# Editing an antibody Fv against a DUF4258 domain-containing protein

A lysine on one of the target's strands was the most distinctive residue of this site. In the starting complex it offered the antibody a charge to pair with, a hydrogen-bond donor and a hydrocarbon stem to lean against. The target was a DUF4258 domain-containing protein from Sphingobacteriaceae.

Target sequence: MDFIFSNHALQQINLRNISSKTVERIMENTDQILKQENKLIYQSLIRGDDKDYLIRIFVNHLVDPAVIITAYKTSKINKYL

Starting Fv: VH: DVQLQESGPSLVKPSQTLSLTCSVTGDSGRMTFWSWIRKFPGNRLEYMGYVNYLGGTNYNPSLKSRISITRDTSKNQYYLDLNSVTTEDTATYYCANLYKGYWGQGTLVTVSA VL: DIVLTQSPATLSVTPGNSVSLSCRASQSIDGMIHWYQQKSHESPRLLIKYLFHRASGIPSRFRGRGRGTRFRLSINSVETEDFGMYFCQQSNNYPFTFGGGTKLEIK

Modelled complex:
Amino acid sequence: MDFIFSNHALQQINLRNISSKTVERIMENTDQILKQENKLIYQSLIRGDDKDYLIRIFVNHLVDPAVIITAYKTSKINKYL
Amino acid sequence: DVQLQESGPSLVKPSQTLSLTCSVTGDSGRMTFWSWIRKFPGNRLEYMGYVNYLGGTNYNPSLKSRISITRDTSKNQYYLDLNSVTTEDTATYYCANLYKGYWGQGTLVTVSA
Amino acid sequence: DIVLTQSPATLSVTPGNSVSLSCRASQSIDGMIHWYQQKSHESPRLLIKYLFHRASGIPSRFRGRGRGTRFRLSINSVETEDFGMYFCQQSNNYPFTFGGGTKLEIK
């Protein structure tokens, strides 16, 4: 699936210290895809310094190319399975 | 380079438990969801349920009293147990990861006296 | 459960012609629809995911379209390798459900 970043997504991942390369890698080989309203959530584990984090990437998949809307990371992994 | 292989008996008698193993090789990642799907004669497909990497399960309500999906992560193996089978459980059984598009080759199980 | 109704049950086509396969859902599934091909003695092969996104390695002659409850798989210029069963699947709600299939056969 081809993707582009929205300007909002680029700003948010920069503020949240998530590299665009990490987001692209997850989009290419994600662990799980969930649905929320009209969006997909691509989500995968990454290893932080001493613990795992879940990266959650919000995607508008109803356009081509799909648009990455935002992303964040959380340590509350089980909450979002 | 990820491969899924179903194994188990091809013939099971009514009232017994159908037990199948899915063996996974290759790098499937750390956060995984392993599903079982079956295909009846006449090409009807039924989603049976999954087990995730934390051991959480989700079962099709039509099977909930009879189905168990478990795992042995040290062997990278995932198990289906279906209790109290009847001839209506005759089907080809697949293991799959639907998020990554991985499917096993399927195994035909016939339930017959 | 969300019921997926595929039509026609069988579609005969001469190679080189184009076809369209229908899948109708019993309720809106918001693009949470996927298409599989299954040839005899093979596993299902994912063709289209999330309405119109082709899976890796799938030729551009396969296209998904639709909205709400009505979805189609188009195959432009059918090739002899395309004959087999086609299933739609929804992932909007658990349990996931599959359509009854359309058999694509040589005319």

Every structure was predicted, and every effect came from comparing computed interfaces rather than from measurement. Numbering runs sequentially along each chain, without a standard antibody scheme. Each variant carried one edit to the baseline, meaning the best design up to that point.

## Light-chain L51F

Light-chain L51, in CDR-L2, only grazed target L62. Modelled in complex with the target, the L51F variant seemed about as good a binder as the baseline, which stayed unchanged. Phenylalanine made the same marginal contact, so its extra bulk apparently found little to do.

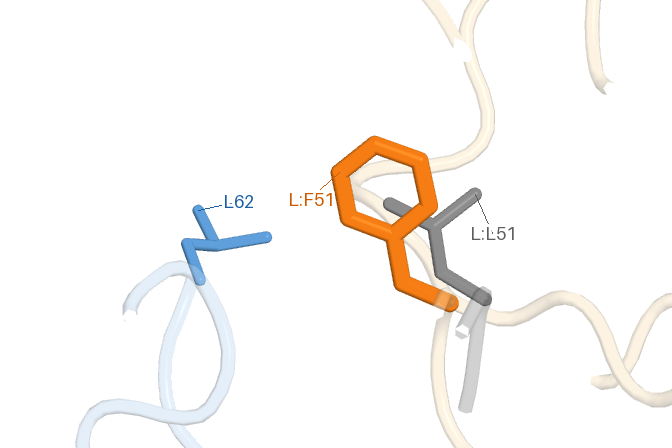
Light-chain L51F beside target L62, with the old side chain in gray, the new one in orange and the target in blue. Throughout, dashed lines are the polar contacts of just the one model drawn; the discussion ignores those that don't recur across predictions.

## Light-chain F52W

The next residue, light-chain F52, lay against target loop residues L62, V63 and D64. With F52W, the Fv was predicted to bind less avidly, and the edit was dropped. Tryptophan could not be placed reliably, leaving its contacts unknown. Its double ring may have been too large to sit along this loop.

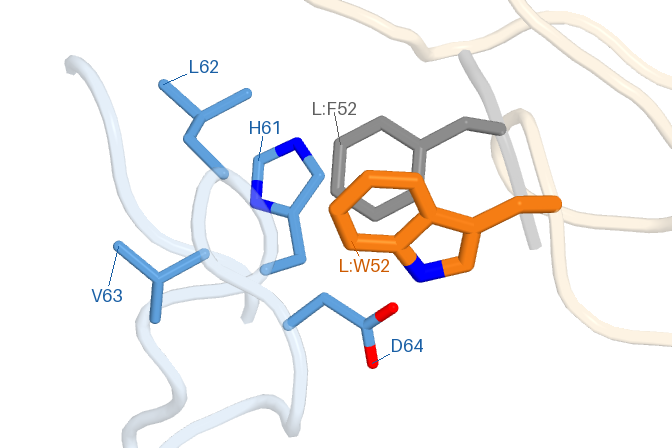
Light-chain F52W with target H61, L62, V63 and D64.

## Light-chain F96W

Light-chain F96, in CDR-L3, had no consistent contact with the target. Upon F96W, the complex was predicted to form more readily, and this variant became the baseline. Tryptophan made no lasting contact either, so the contacts did not explain the gain. An indirect effect on the antibody's own loops was one possibility.

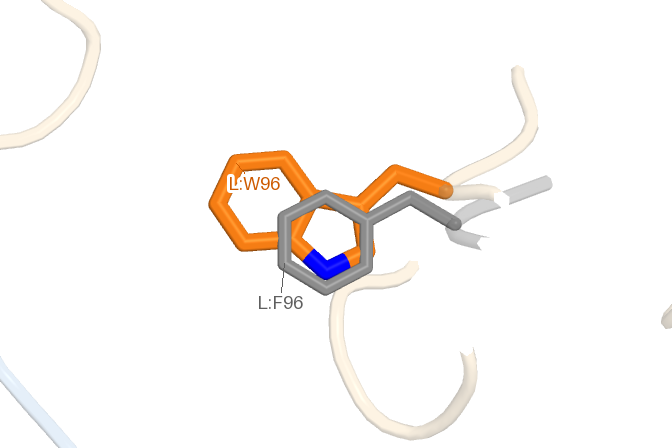
Light-chain F96W, with no target residue near enough to be drawn.

## Light-chain G31K

Light-chain G31, in CDR-L1, brushed target H61. The computed effect of G31K was strongly unfavorable for binding, and glycine stayed. The model gave no dependable position for the lysine. Glycine takes up little room and permits unusual backbone angles, and either property might have mattered here.

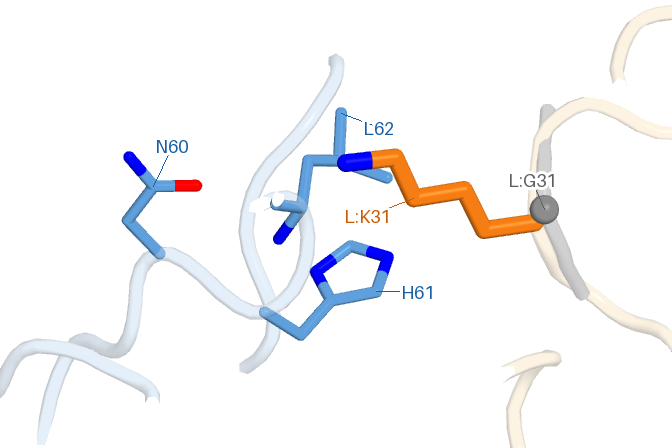
Light-chain G31K laid onto the earlier design's pose, near target N60, H61 and L62.

## Light-chain H53Y

Light-chain H53, in CDR-L2, rested against target M1 and H61 and hydrogen-bonded to the H61 backbone. After H53Y, the Fv was expected to bind more loosely, so the baseline stood. Tyrosine contacted target A66 instead, without the hydrogen bond, and light-chain F52 lost touch with target V63. A ring lacking histidine's nitrogens probably suited the loop's backbone less well.

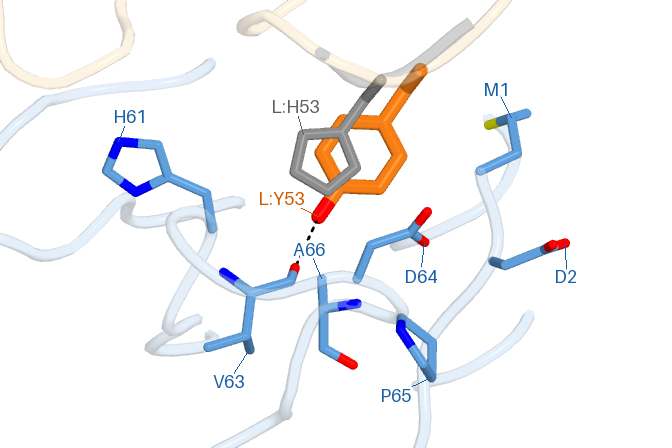
Light-chain H53Y among target M1, H61, V63, D64 and A66.

## Light-chain F52L

In the baseline, light-chain F52 still covered target L62, V63 and D64. The modelled F52L variant appeared to be a much stronger binder and became the baseline, carrying light-chain F96W with it.

Leucine kept the same partners, but its surroundings changed. The backbone of light-chain D30 gained a hydrogen bond to target H61, and light-chain Y50 reached target M1 and H61, while heavy-chain Y53 lost a contact with target L45. Taken with the tryptophan result, this suggested that a smaller hydrophobic side chain let the light chain settle closer to the target loop.

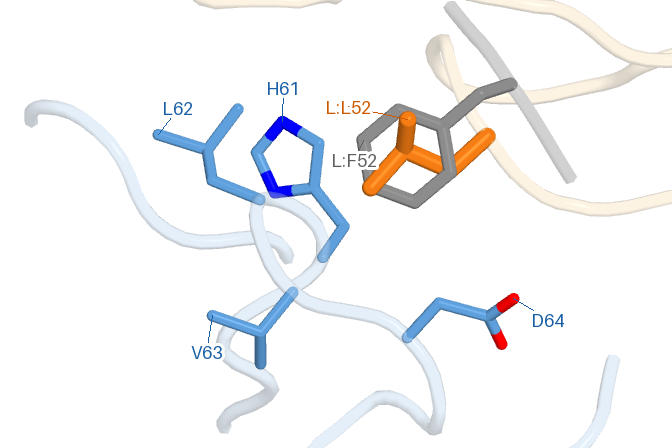
Light-chain F52L against target H61, L62, V63 and D64.

## Light-chain N92E

Light-chain N92, in CDR-L3, lay alongside the site's lysine, target K35, and hydrogen-bonded to it. With N92E, the Fv was predicted to bind far less avidly, and asparagine was retained.

Glutamate stayed against K35 and formed a salt bridge, but light-chain L52 and H53 both lost contact with target D64. Accommodating the longer side chain may have shifted the light chain, at a cost that the new charge pair could not repay.

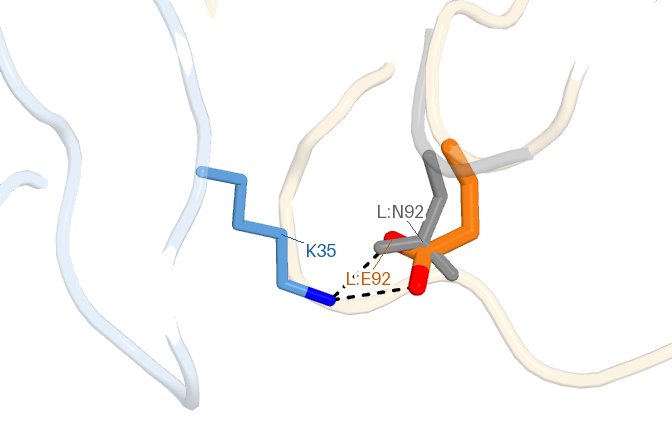
Light-chain N92E beside target K35.

## Heavy-chain T32V

Heavy-chain T32, in CDR-H1, had no regular partner on the target. Upon T32V, the complex was expected to form less readily, and the edit was set aside. Valine touched target D31, while heavy-chain R30 lost its salt bridge to target D52 and heavy-chain M31 left target L54. Swapping a hydroxyl for a methyl beside an aspartate was plausibly a poor match that displaced the loop.

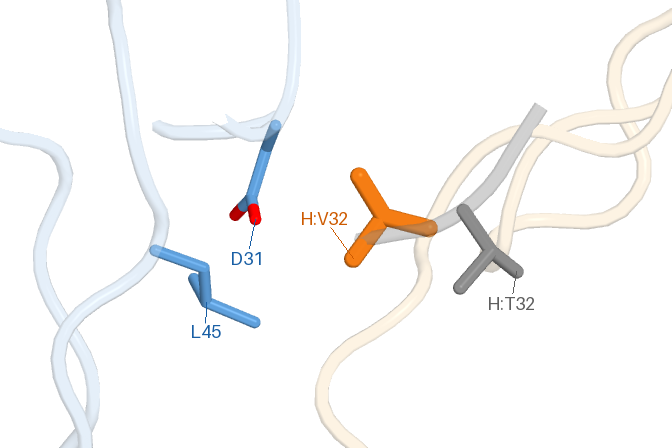
Heavy-chain T32V with target D31 and L45.

## Heavy-chain Y53F

Heavy-chain Y53, in CDR-H2, leaned on target L81. The computed effect of Y53F was favorable for binding, and it joined light-chain F96W and F52L in the baseline.

Phenylalanine nestled among target D31, Q32, L45 and L81. New hydrogen bonds linked heavy-chain T32 to target D31, heavy-chain Y99 to the backbone of target I33, and heavy-chain K100 to the backbone of target E28. In exchange, heavy-chain R30 gave up target L45 and D52, and heavy-chain M31 left target D31. Burying a hydroxyl without a partner is costly, so removing it probably let the ring enter this partly hydrophobic patch.

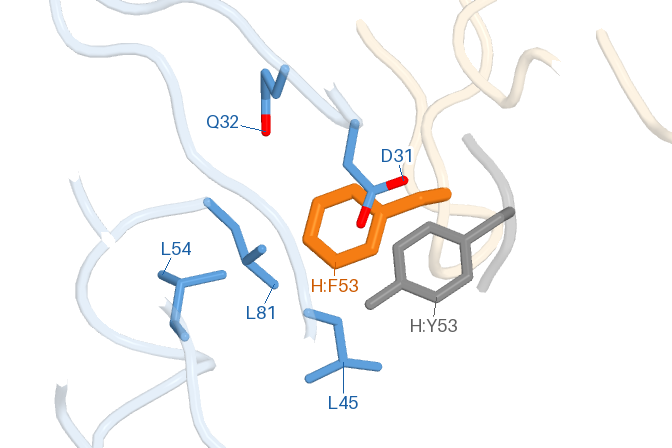
Heavy-chain Y53F with target D31, Q32, L45, L54 and L81, the old binder laid onto the new pose.

## Heavy-chain F33K

Heavy-chain F33, in CDR-H1, sat against target Q32. After F33K, predicted binding was much looser, and the ring was kept. Lysine only skimmed target Q32 and L34. Heavy-chain T32 lost its bond to target D31, and heavy-chain F53 drew away from target D31 and L45.

Heavy-chain R30 recovered target L45 and D52 and bonded through its backbone to target D31, but this did not compensate. The F33 ring seemed to help hold its neighbors in place.

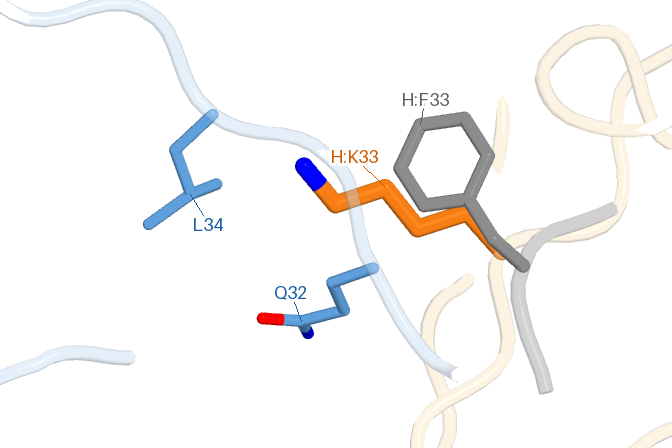
Heavy-chain F33K near target Q32 and L34, the old binder laid onto the new pose.

## Heavy-chain Y50W

Heavy-chain Y50, in CDR-H2, made only glancing contact with target Q32. In the modelled complex, the Y50W variant looked like a weaker binder and was not carried forward. Tryptophan found no stable target partner, and the bond from heavy-chain T32 to target D31 disappeared. The wider ring may have nudged the adjacent loop.

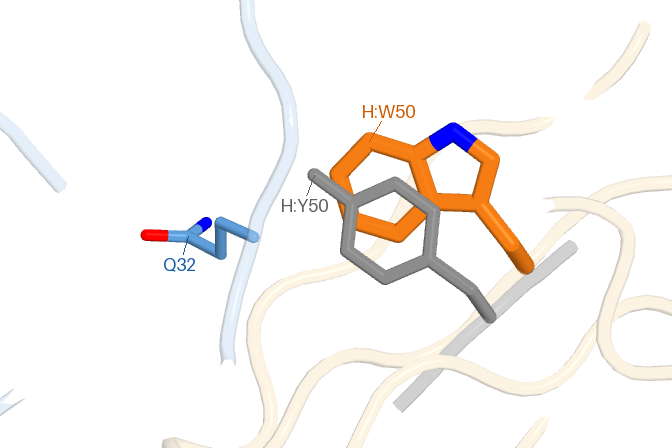
Heavy-chain Y50W near target Q32.

## Light-chain N92D

Light-chain N92 still touched target K35 and hydrogen-bonded to it. With N92D, the Fv was predicted to bind much as before, so the baseline did not change. Aspartate lay against K35 and formed a salt bridge, without the losses elsewhere seen with glutamate. This comparison pointed to length as glutamate's problem, and suggested that a salt bridge added little over the existing hydrogen bond.

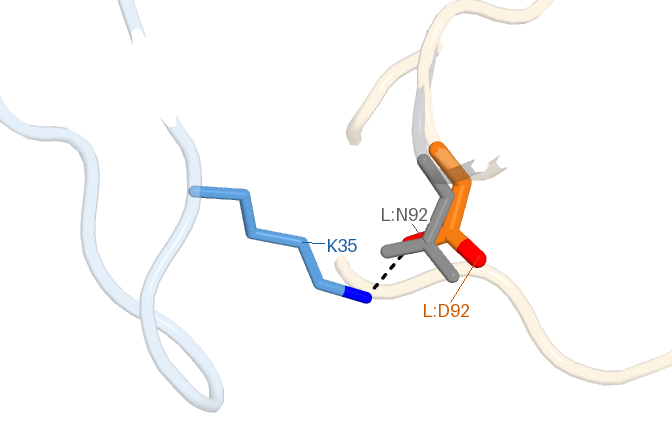
Light-chain N92D beside target K35.

## Light-chain H53F

By now light-chain H53 contacted target M1, D64 and A66 and hydrogen-bonded to the backbone at target H61 and V63. Upon H53F, the complex was predicted to form far less readily, and histidine stayed. The placement of phenylalanine was too uncertain to interpret. Its side chain cannot make those hydrogen bonds, however, and the tyrosine variant had also suggested that histidine's ring nitrogens mattered.

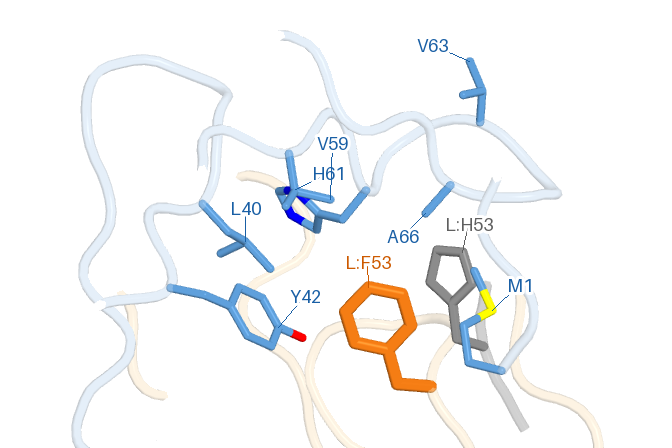
Light-chain H53F among target M1, L40, Y42, H61, V63 and A66.

## Heavy-chain Y99A

Heavy-chain Y99, in CDR-H3, stretched across target T30, Q32 and I33 and bonded to the I33 backbone. The computed effect of Y99A was strongly unfavorable for binding, and the edit was discarded.

Alanine scarcely reached I33. Heavy-chain T32 lost its bond to target D31, heavy-chain F53 left target L45, and even light-chain H53 lost its bond to the backbone of target V63. The tyrosine apparently helped seat both chains.

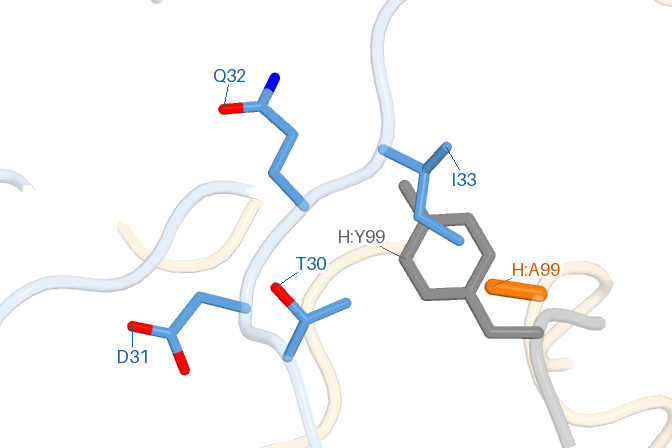
Heavy-chain Y99A with target T30, D31, Q32 and I33.

## Light-chain G31D

Light-chain G31 lay just within reach of target H61 and L62. After G31D, the Fv was expected to bind far more loosely, and the baseline was kept. Like lysine before it, aspartate could not be positioned with confidence. Because opposite charges fared alike, limited space or backbone geometry was a likelier cause than the sign of the charge.

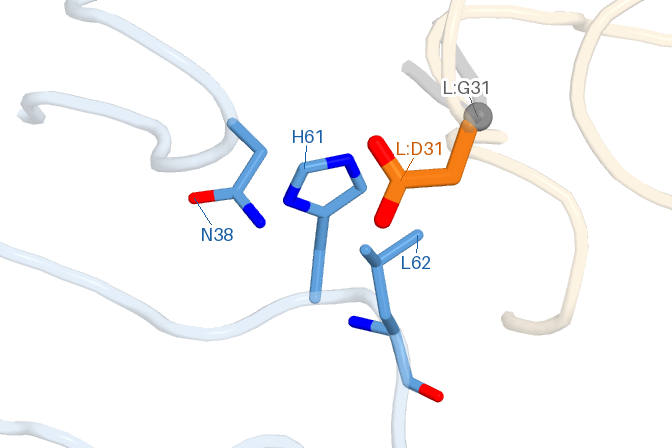
Light-chain G31D laid onto the earlier design's pose, near target N38, H61 and L62.

## Heavy-chain Y99R

Heavy-chain Y99 still spanned target T30, Q32 and I33, with its bond to the I33 backbone. As modelled, the Y99R variant seemed a much weaker binder, and tyrosine remained.

Arginine contacted Q32 and I33 but bonded to the backbone of target D31 instead. Heavy-chain T32 and F53 suffered the same losses as with alanine, and light-chain Y50 parted from target I33. Reach alone appeared insufficient, and the position probably depended on tyrosine's flat ring and bonding geometry.

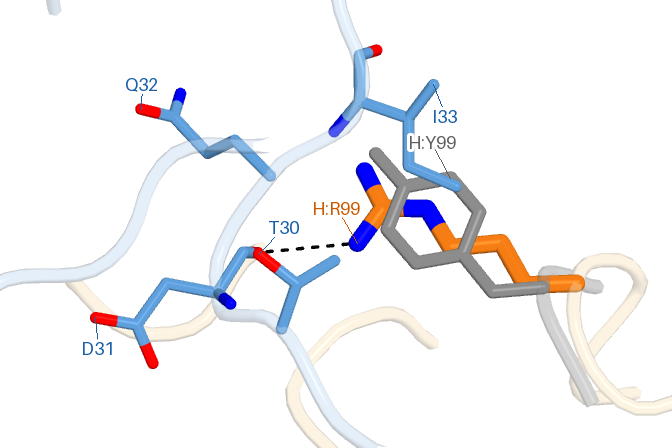
Heavy-chain Y99R with target T30, D31, Q32 and I33.

## Heavy-chain M31L

Heavy-chain M31, in CDR-H1, now only grazed target N29. With M31L, the Fv was predicted to bind much less avidly, and methionine was retained.

Leucine made faint contact with target D31, which heavy-chain T32 and F53 both lost. Heavy-chain K100 traded its bond to the backbone of target E28 for one to target N29. Heavy-chain R30 returned to target L45 but came near the like charge of target R47. The branched side chain may have rearranged the loop, since methionine's own slight contact could hardly explain so large an effect.

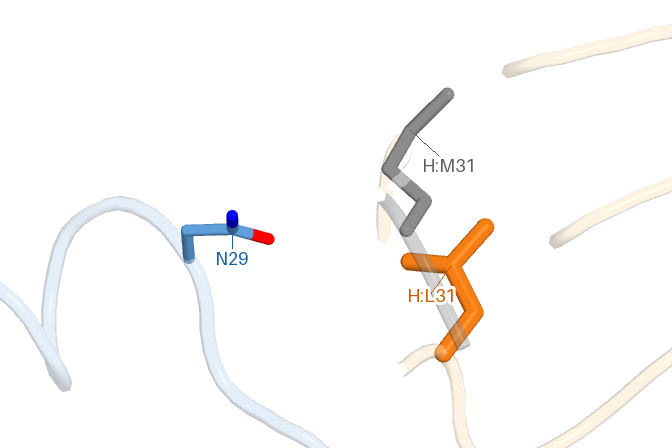
Heavy-chain M31L near target N29.

## Heavy-chain F53T

Heavy-chain F53 occupied the patch formed by target D31, Q32, L45 and L81. Upon F53T, the complex was expected to form less readily, and the edit was not adopted.

Threonine hydrogen-bonded to D31 but gave up the ring's packing. Heavy-chain R30 and T32 made backbone bonds with target T30, and T32 switched its D31 bond to that residue's backbone. Heavy-chain Y99 lost target Q32 and its bond to target I33. The new polar contacts apparently could not replace a well-buried nonpolar ring.

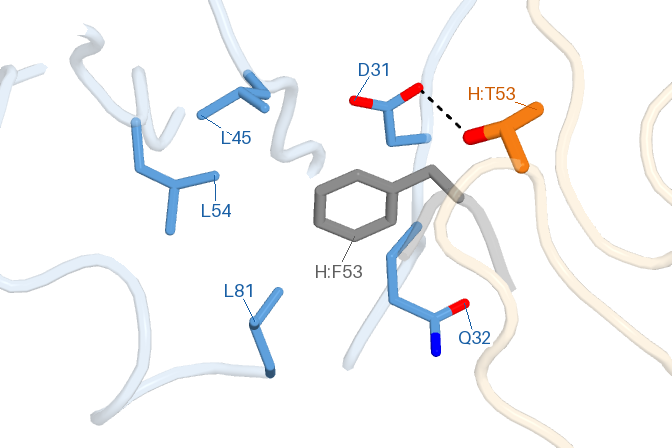
Heavy-chain F53T with target D31, Q32, L45, L54 and L81.

## Light-chain F52L and F96W with heavy-chain Y53F

The best design carried these three edits. It was predicted to bind far better than the starting Fv, and its interface was modelled with confidence.

Final Fv: VH: DVQLQESGPSLVKPSQTLSLTCSVTGDSGRMTFWSWIRKFPGNRLEYMGYVNFLGGTNYNPSLKSRISITRDTSKNQYYLDLNSVTTEDTATYYCANLYKGYWGQGTLVTVSA VL: DIVLTQSPATLSVTPGNSVSLSCRASQSIDGMIHWYQQKSHESPRLLIKYLLHRASGIPSRFRGRGRGTRFRLSINSVETEDFGMYFCQQSNNYPWTFGGGTKLEIK

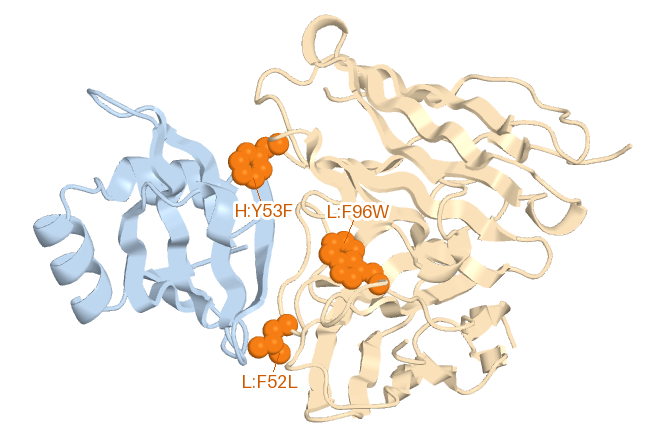
The whole final complex, with the target in pale blue, the binder in pale orange and the side chains that differ from the start as orange spheres.

## What this target wants from a binder

On the heavy chain, the predictions favored aromatic side chains along target T30 to I33. These were tyrosine at 99 to pack and bond to the backbone, phenylalanine at 33 against target Q32, and phenylalanine at 53 reaching target L45 and L81. Heavy-chain T32 and K100 supplied polar partners for target D31 and E28.

On the light chain, they favored a compact leucine at 52 and a hydrogen-bonding histidine at 53 along the target loop from H61 to D64, with Y50 packed nearby. Light-chain D30, M32 and a short polar residue at 92, either asparagine or aspartate, surrounded target K35. Tryptophan was preferred at light-chain 96, for reasons the contacts did not reveal.

The predictions disfavored larger rings at light-chain 52 and 53, glutamate at light-chain 92, either charge in place of light-chain G31, and removal of the interface rings at heavy-chain 33, 53 and 99. They also favored keeping heavy-chain M31 and Y50, which mattered despite having little direct contact with the target.